The binder covered a surface of a Mycobacterium polyketide cyclase made up of a helix and the loops beside it. The helix is hydrophobic at one end and more charged toward the other.

Target sequence: MIGRPTYNRVQTYASDIVDVAAEDYWQLVTDWPAILDWMREEGRPVPLIRVELEAGHEVGRLPCTRNCHFDTRRLPVGIAVPECVPETLLHCDPVARFLYYNMEGEGPFGMRNYLATTEVDDLGDKRARVTFRGRFDLPADAPDAIVKPFIERIYDSIIHDIATTVAARAGVV

Starting minibinder, 67 residues: MRRPPSEADIRLFNEYAEATDRYKETGSGEDYERALELYRRLLSNPAFREYAPIVNFLFNRFVLRRR

Structure prediction before any mutation:
Amino acid sequence: MIGRPTYNRVQTYASDIVDVAAEDYWQLVTDWPAILDWMREEGRPVPLIRVELEAGHEVGRLPCTRNCHFDTRRLPVGIAVPECVPETLLHCDPVARFLYYNMEGEGPFGMRNYLATTEVDDLGDKRARVTFRGRFDLPADAPDAIVKPFIERIYDSIIHDIATTVAARAGVV
Amino acid sequence: MRRPPSEADIRLFNEYAEATDRYKETGSGEDYERALELYRRLLSNPAFREYAPIVNFLFNRFVLRRR
């Protein structure tokens, strides 16, 4: 008991309809290192400054790790983010448009055992439903009642940042 | 701060998060004013001093930008 950290399981969820074709969305969300092509930085607490694949990894082969580098020189009070967050794509089904990935080690807010899924459901008429789910263990002294709704709204912002970028690319003909 | 937010503090944060969602959906002046009122209450609450960046993210993204 003494010296052993206590963790609480947190589950996160966001889902929305986007006015872009499912396949176009899928192509961007599975372009694993391309986060800086679609991420809108406005209002985000910690800037993402660089993303590259792990040495020897490539898009289209599993496992595929993207190393997400954050600018931690000016960390806001209350937000702990590692300098590098490795996210590993472990499953990617282009027929079902379903993927899952994890993060090894310690992540934001001291979380561990992060596993997340993305689903892109074709609704026809160049519309899709995009669903993000996550699961992780949060240290008991971290405020899960604040972290959960924050992360869910980060998911919502990502769903729409990707969609906005897809729409902008499709408009160039 | 020195201790985690109280149950009342958590309720206030949840009301705020819901209000930012509502304004994002409606764009109405009434929903804007509610989100702004809750934003100011949270930022003046010492329990949220450490979480001001989270409070600001929700306002900037979903109220000021609506995305």
């Amino acid at each position: 008991m003494i010296g052993r950290p206590t963790y609480n399981r947190v589950q996160t969820y966001a889902s929305d309809i986007v006015d872009v074709a499912a396949e176009d969305y899928w192509q961007l969300v599975t372009d694993w290192p391309a986060i800086l092509d679609w991420m809108r930085e406005e209002g985000r607490p910690v800037p993402l400054i660089r993303v590259e694949l792990e040495a020897g990894h490539e898009v289209g082969r599993l496992p595929c790790t993207r190393n997400c580098h954050f600018d931690t020189r000016r960390l806001p009070v209350g937000i702990a983010v590692p300098e590098c967050v490795p996210e590993t794509l472990l499953h990617c089904d282009p027929v079902a448009r379903f993927l899952y990935y994890n993060m090894e080690g310690e992540g934001p807010f001291g979380m561990r055992n992060y596993l997340a899924t993305t689903e892109v459901d074709d609704l026809g008429d160049k519309r899709a439903r995009v669903t993000f789910r996550g699961r992780f263990d949060l240290p008991a002294d971290a405020p899960d009642a604040i972290v959960k709704p924050f992360i869910e709204r980060i998911y919502d912002s990502i769903i729409h940042d990707i969609a906005t970028t897809v729409a902008a690319r499709a408009g160039v003909v | 701060m020195r201790r985690p937010p109280s149950e009342a503090d958590i309720r206030l944060f949840n009301e705020y998060a819901e209000a930012t969602d509502r304004y994002k959906e409606t764009g109405s002046g009434e929903d804007y004013e509610r989100a702004l009122e809750l934003y100011r209450r949270l930022l003046s609450n010492p329990a949220f001093r450490e979480y001001a960046p989270i409070v600001n993210f929700l306002f900037n993204r979903f109220v000021l930008r609506r995305r």

All structures and effects were computed by comparing predicted interfaces, and none was measured. Each variant was made from, and compared with, the best design so far, called the parent sequence.

### Variant 1: P5K

P5K ranked worse than the starting design. This binder loop proline had only grazed target I146, and lysine found no lasting partner. So faint a contact explains little, though proline's rigidity may have helped shape the loop.

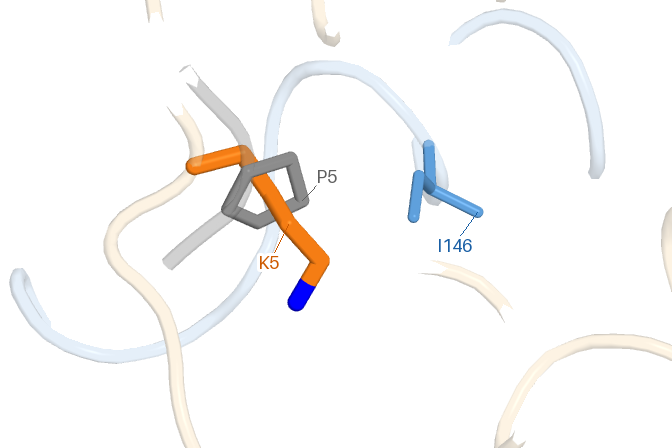
P5K beside target I146, with the old side chain in gray, the new one in orange and target residues in blue. Here and below, any dashes link polar atoms that lie close in one sampled model; the description keeps to bonds found in a majority of the models.

### Variant 2: R61K

The swap R61K, in the binder's third helix, was predicted to impair binding. Despite lying near the like-charged target R44, arginine had formed a salt bridge with target D161 and a hydrogen bond to the backbone of target S157. Lysine kept only the packing against S157, suggesting that arginine's reach and branched hydrogen-bonding group mattered beyond its charge.

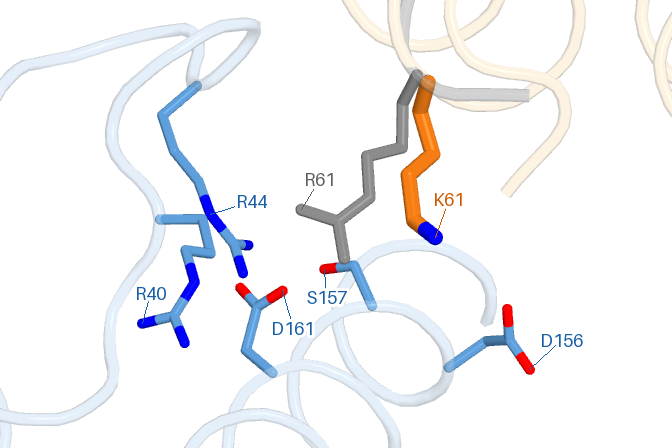
R61K among target R40, R44, D156, S157 and D161.

### Variant 3: E50R

With E50R, the design ranked far worse. The loop glutamate had rested against target V77 and G78, whereas the variant could not be placed reliably. Neither neighbour is charged, so the old contacts do not explain why reversing the charge cost so much.

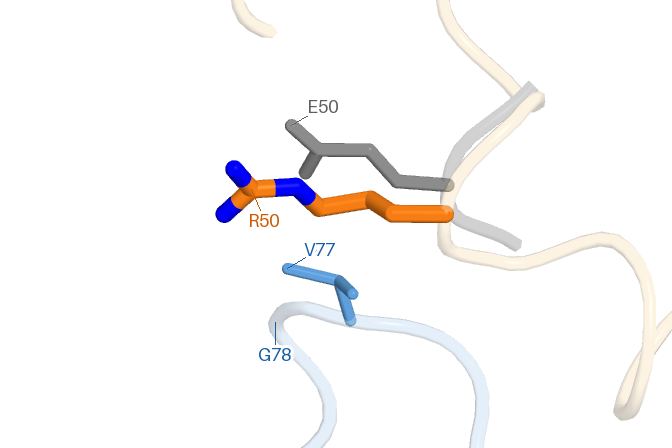
E50R next to target V77 and G78.

### Variant 4: F57M and F62Q

Together, F57M and F62Q left the ranking essentially unchanged, and the parent sequence stayed. In the third helix, binder F57 had touched target R44, F150, R153 and I154, of which methionine retained only F150. Glutamine merely brushed target R153, where binder F62 had packed. The pose shifted, and binder R61 rearranged its hydrogen bond to target S157, which may have offset the losses.

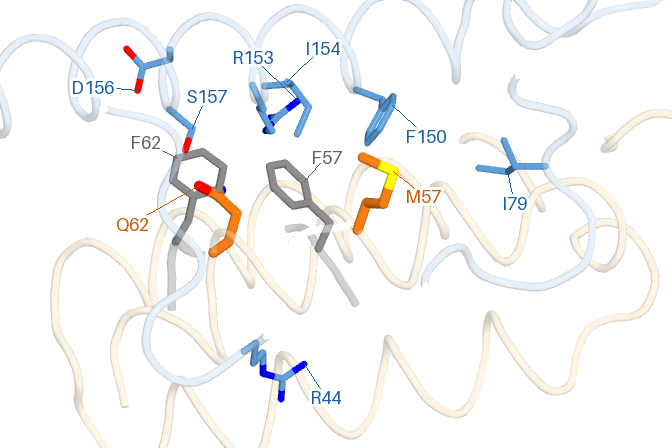
F57M and F62Q with target residues including R44, F150, R153 and I154.

### Variant 5: F13L

F13L was predicted to impair binding severely. The phenylalanine, in the binder's first helix, had covered target I146 and P149, and with leucine no dependable pose emerged. Since leucine is also hydrophobic, the ring's size and flat face probably mattered.

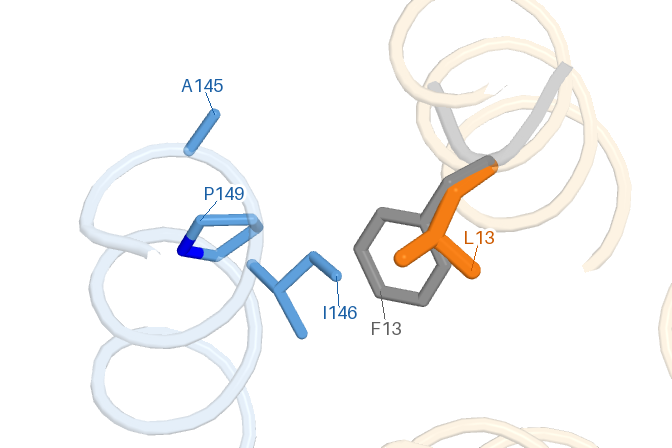
F13L, laid onto the parent's pose, near target A145, I146 and P149.

### Variant 6: Y51F and R67A

The pair Y51F and R67A ranked worse. Phenylalanine preserved the loop tyrosine's packing against target P143 and I146, while alanine at the binder's C terminus gave up both packing and a hydrogen bond with target H160. That points toward R67A, although the missing tyrosine hydroxyl could also have contributed.

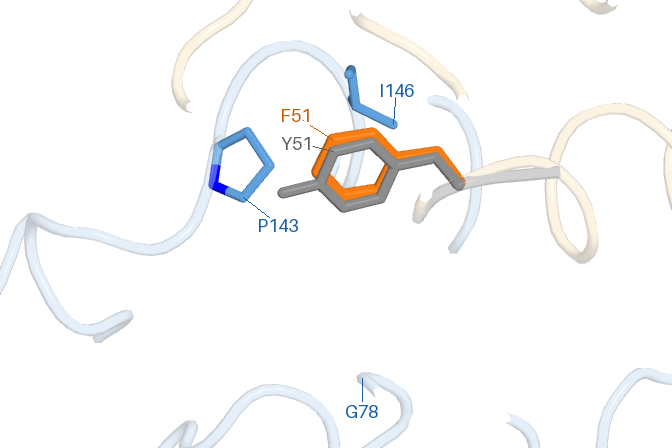
Y51F beside target G78, P143 and I146.

### Variant 7: D21Y and F62L

The variant combining D21Y and F62L ranked far worse. Both original residues had engaged target R153, the first-helix aspartate through a salt bridge and the phenylalanine through packing. Disturbing both may have been too much, but the new complex was too uncertain to reveal any replacement contacts.

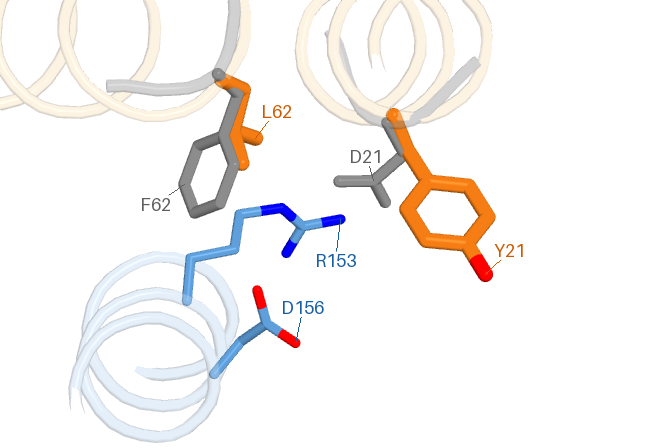
D21Y and F62L, superimposed on the parent's pose, with target R153 and D156.

### Variant 8: E33A and E50L

E33A with E50L was predicted to improve binding, and both entered the parent sequence. Binder position 33, in the second helix, had no steady contact before or after. Leucine 50 lay against target G78 without the glutamate's V77 contact, and binder R65 gained a hydrogen bond to the backbone of target E42. An uncharged side chain may suit the nonpolar loop around target G78, though neither swap was tested alone.

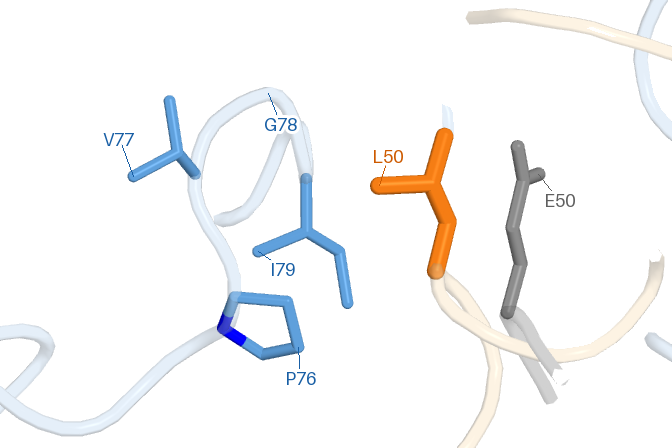
E50L alongside target P76, V77, G78 and I79.

### Variant 9: M1Y and I54L

Adding M1Y and I54L made the design rank far worse. At the binder's N terminus, tyrosine lost a faint contact with target D141. In the third helix, leucine kept the isoleucine's contacts with target F109 and F150 but lost I146. Other contacts changed too: binder F57 traded target R153 for R44, and binder R65 lost its new hydrogen bond. Leucine's different branching may have unsettled the fit.

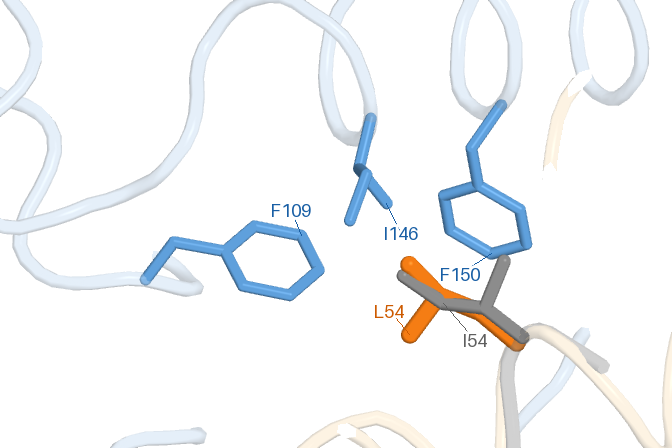
I54L with target F109, I146 and F150.

### Variant 10: L58Q and R61K

L58Q plus R61K was predicted to impair binding greatly. Binder L58 had leaned on target R153, and binder R61 had held target S157 and D161. The variant had no trustworthy placement. R61K had done less harm alone on an earlier parent sequence, so a polar residue at 58 plausibly added to the damage.

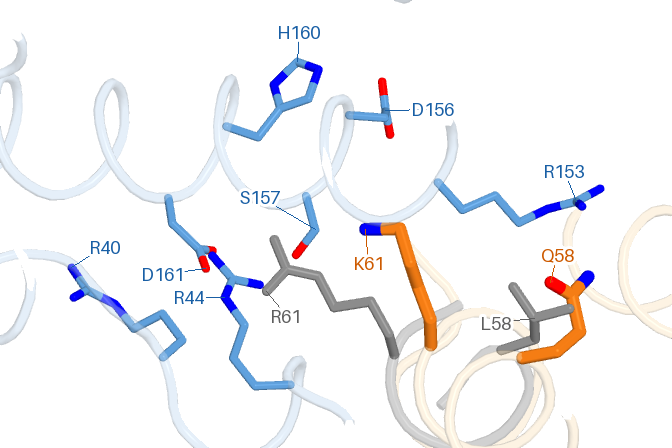
L58Q and R61K amid target residues including R153, S157 and D161.

### Variant 11: I10L and R65H

I10L and R65H ranked better, and both were carried forward. In the first helix, leucine kept the contact with target A145 and also reached I146. In the third, histidine still lay against target E42, without arginine's backbone hydrogen bond. Binder Y51 also picked up target I146, so fuller coverage of this hydrophobic patch is a plausible reason for the pair's gain.

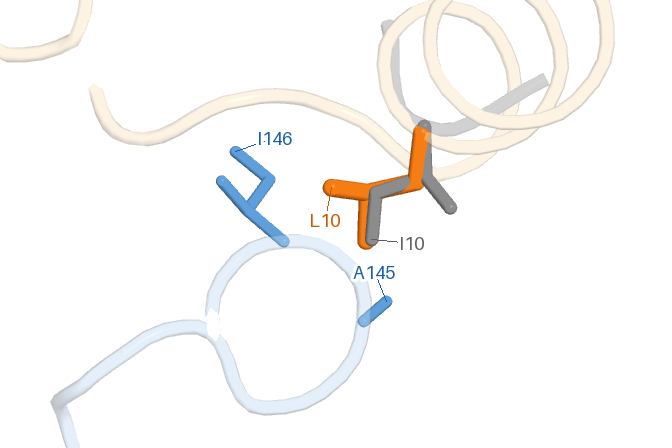
I10L next to target A145 and I146.

### Variant 12: F57Y and N60V

The design with F57Y and N60V ranked far worse. Tyrosine kept target F150 and I154, exchanged P45 and R153 for G43 and R44, and hydrogen-bonded to S157. Valine packed against target E42 and G43, where asparagine had only skimmed G43. Despite these additions, binder D21 lost its salt bridge to target R153, and binder R61 its hydrogen bond to the target S157 backbone. Those losses may have outweighed the new contacts.

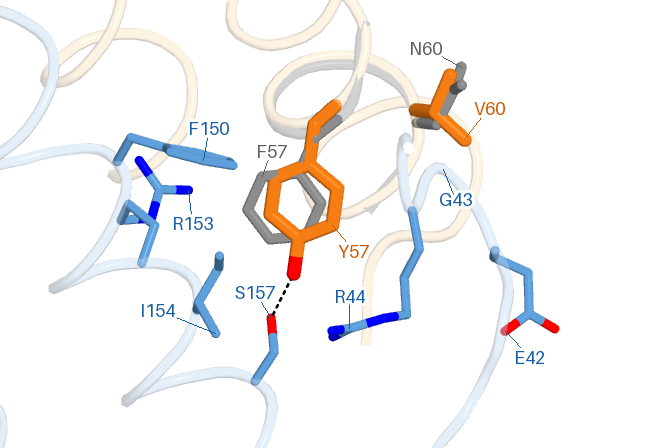
F57Y and N60V with target residues including E42, G43, F150, R153 and S157.

### Variant 13: P5A

P5A was predicted to impair binding. The proline's glancing contact with target I146 disappeared, although binder P53 gained one with target I79. With alanine and lysine both ranking lower, proline's restraint on the backbone seemed a likelier explanation than charge.

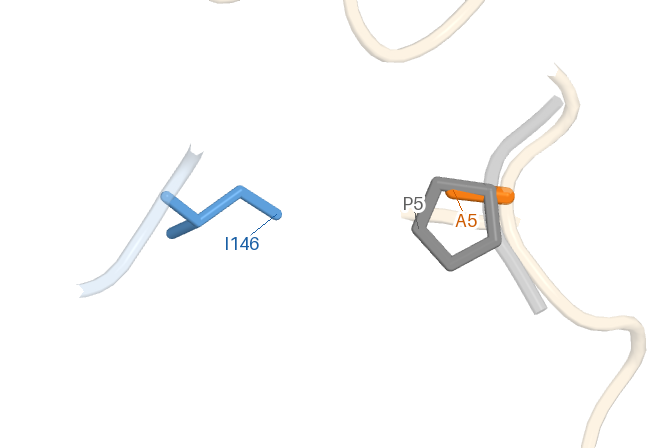
P5A near target I146.

### Variant 14: A17V

A17V ranked better and joined the parent sequence. Alanine in the first helix had scarcely reached target R153, whereas valine packed against both P149 and R153. This swap came alone, so the gain was its own, probably because the extra methyl groups filled a small gap between the helices.

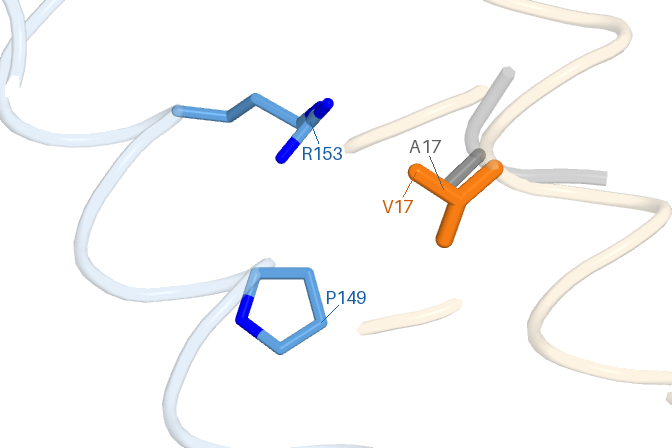
A17V facing target P149 and R153.

### Variant 15: L50N and I54V

L50N with I54V ranked about level with the parent sequence and was not kept. Asparagine replaced leucine's packing against target G78 with light touches along V77, G78 and I79. Valine held target F109 and F150 but lost I146. I54L had lost that contact too, so the beta branching shared by valine and isoleucine may matter more than reaching I146.

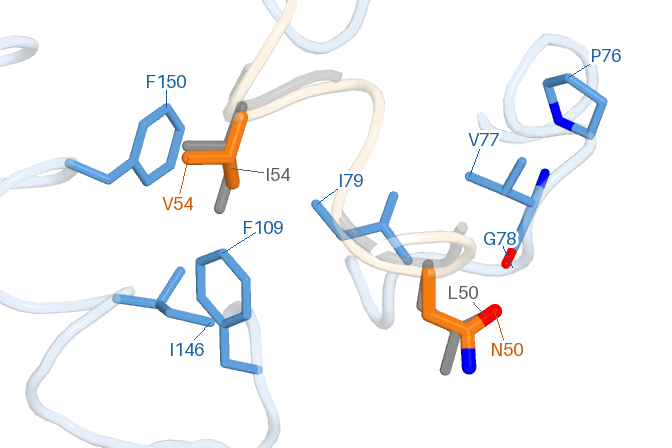
L50N and I54V with target residues including G78, F109, I146 and F150.

### Variant 16: Y51R and F62W

Y51R and F62W were predicted to impair binding sharply. Tyrosine had nestled against target F109, P143 and I146, while arginine only brushed the latter two. Tryptophan left the phenylalanine's partner, target R153, for D156, S157 and H160. Placing a charge on the hydrophobic patch was a likely cost, though the bulkier ring may have shared the blame.

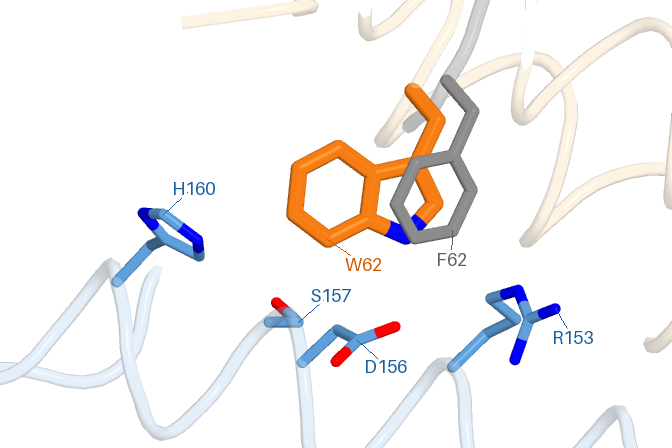
F62W beside target R153, D156, S157 and H160.

### Variant 17: M1N and S28R

M1N and S28R made no appreciable difference to predicted binding, and the parent sequence was retained. Neither binder loop position had a stable contact with the target before or after, which fits that result.

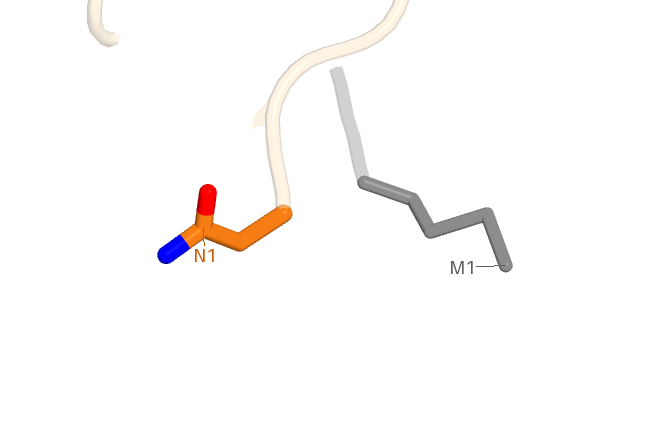
M1N, with no target residue close enough to be drawn.

### Variant 18: F13V and Y51V

The combination of F13V and Y51V ranked far worse. Both rings had covered target I146, with binder Y51 also meeting target F109 and P143. No reliable arrangement was found with the valines, which were presumably too small to cover the same surface.

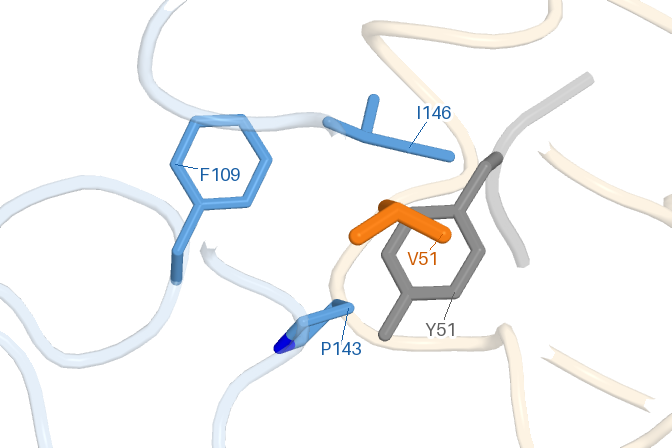
Y51V near target F109, P143 and I146.

### The resulting design

Variant 14 was the overall best. It carried I10L, A17V, E33A, E50L and R65H, had a confidently predicted interface, and ranked far better than the start.

Final sequence: MRRPPSEADLRLFNEYVEATDRYKETGSGEDYARALELYRRLLSNPAFRLYAPIVNFLFNRFVLHRR

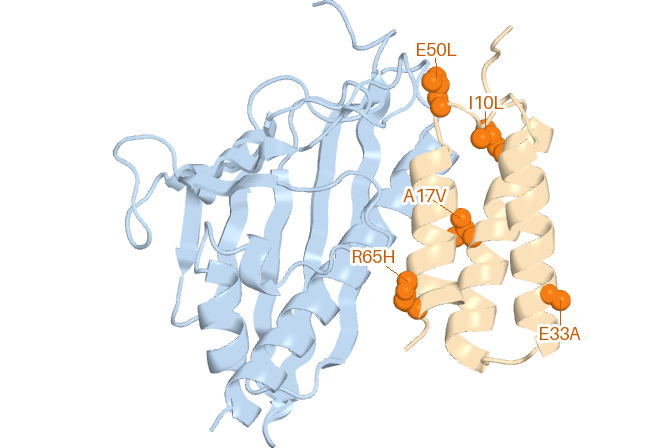
The whole final complex, with the target in pale blue, the binder in pale orange and side chains that differ from the start as orange spheres.

The predictions favored close hydrophobic coverage of target F109, A145, I146, P149 and F150. On the binder, that meant aromatic rings at 13 and probably 51, valine at 17 and, judging from paired swaps, leucine at 10 and a beta-branched residue at 54. Phenylalanine suited 57, where methionine was tolerated alongside F62Q. Proline was preferred at 5, and an uncharged residue appeared to suit 50.

At the charged end, the favored designs paired binder D21 with target R153, binder K24 (never varied) with target D156, and binder R61 with target D161. Binder L58 and F62 packed against target R153, and binder R67 against target H160.

The predictions argued against arginine at binder position 50, lysine at 61 and a smaller side chain at 13. Less directly, they disfavored removing the ring at 51, leucine at 54, tyrosine at 57, and swaps that added contacts at the expense of the salt bridge to target R153.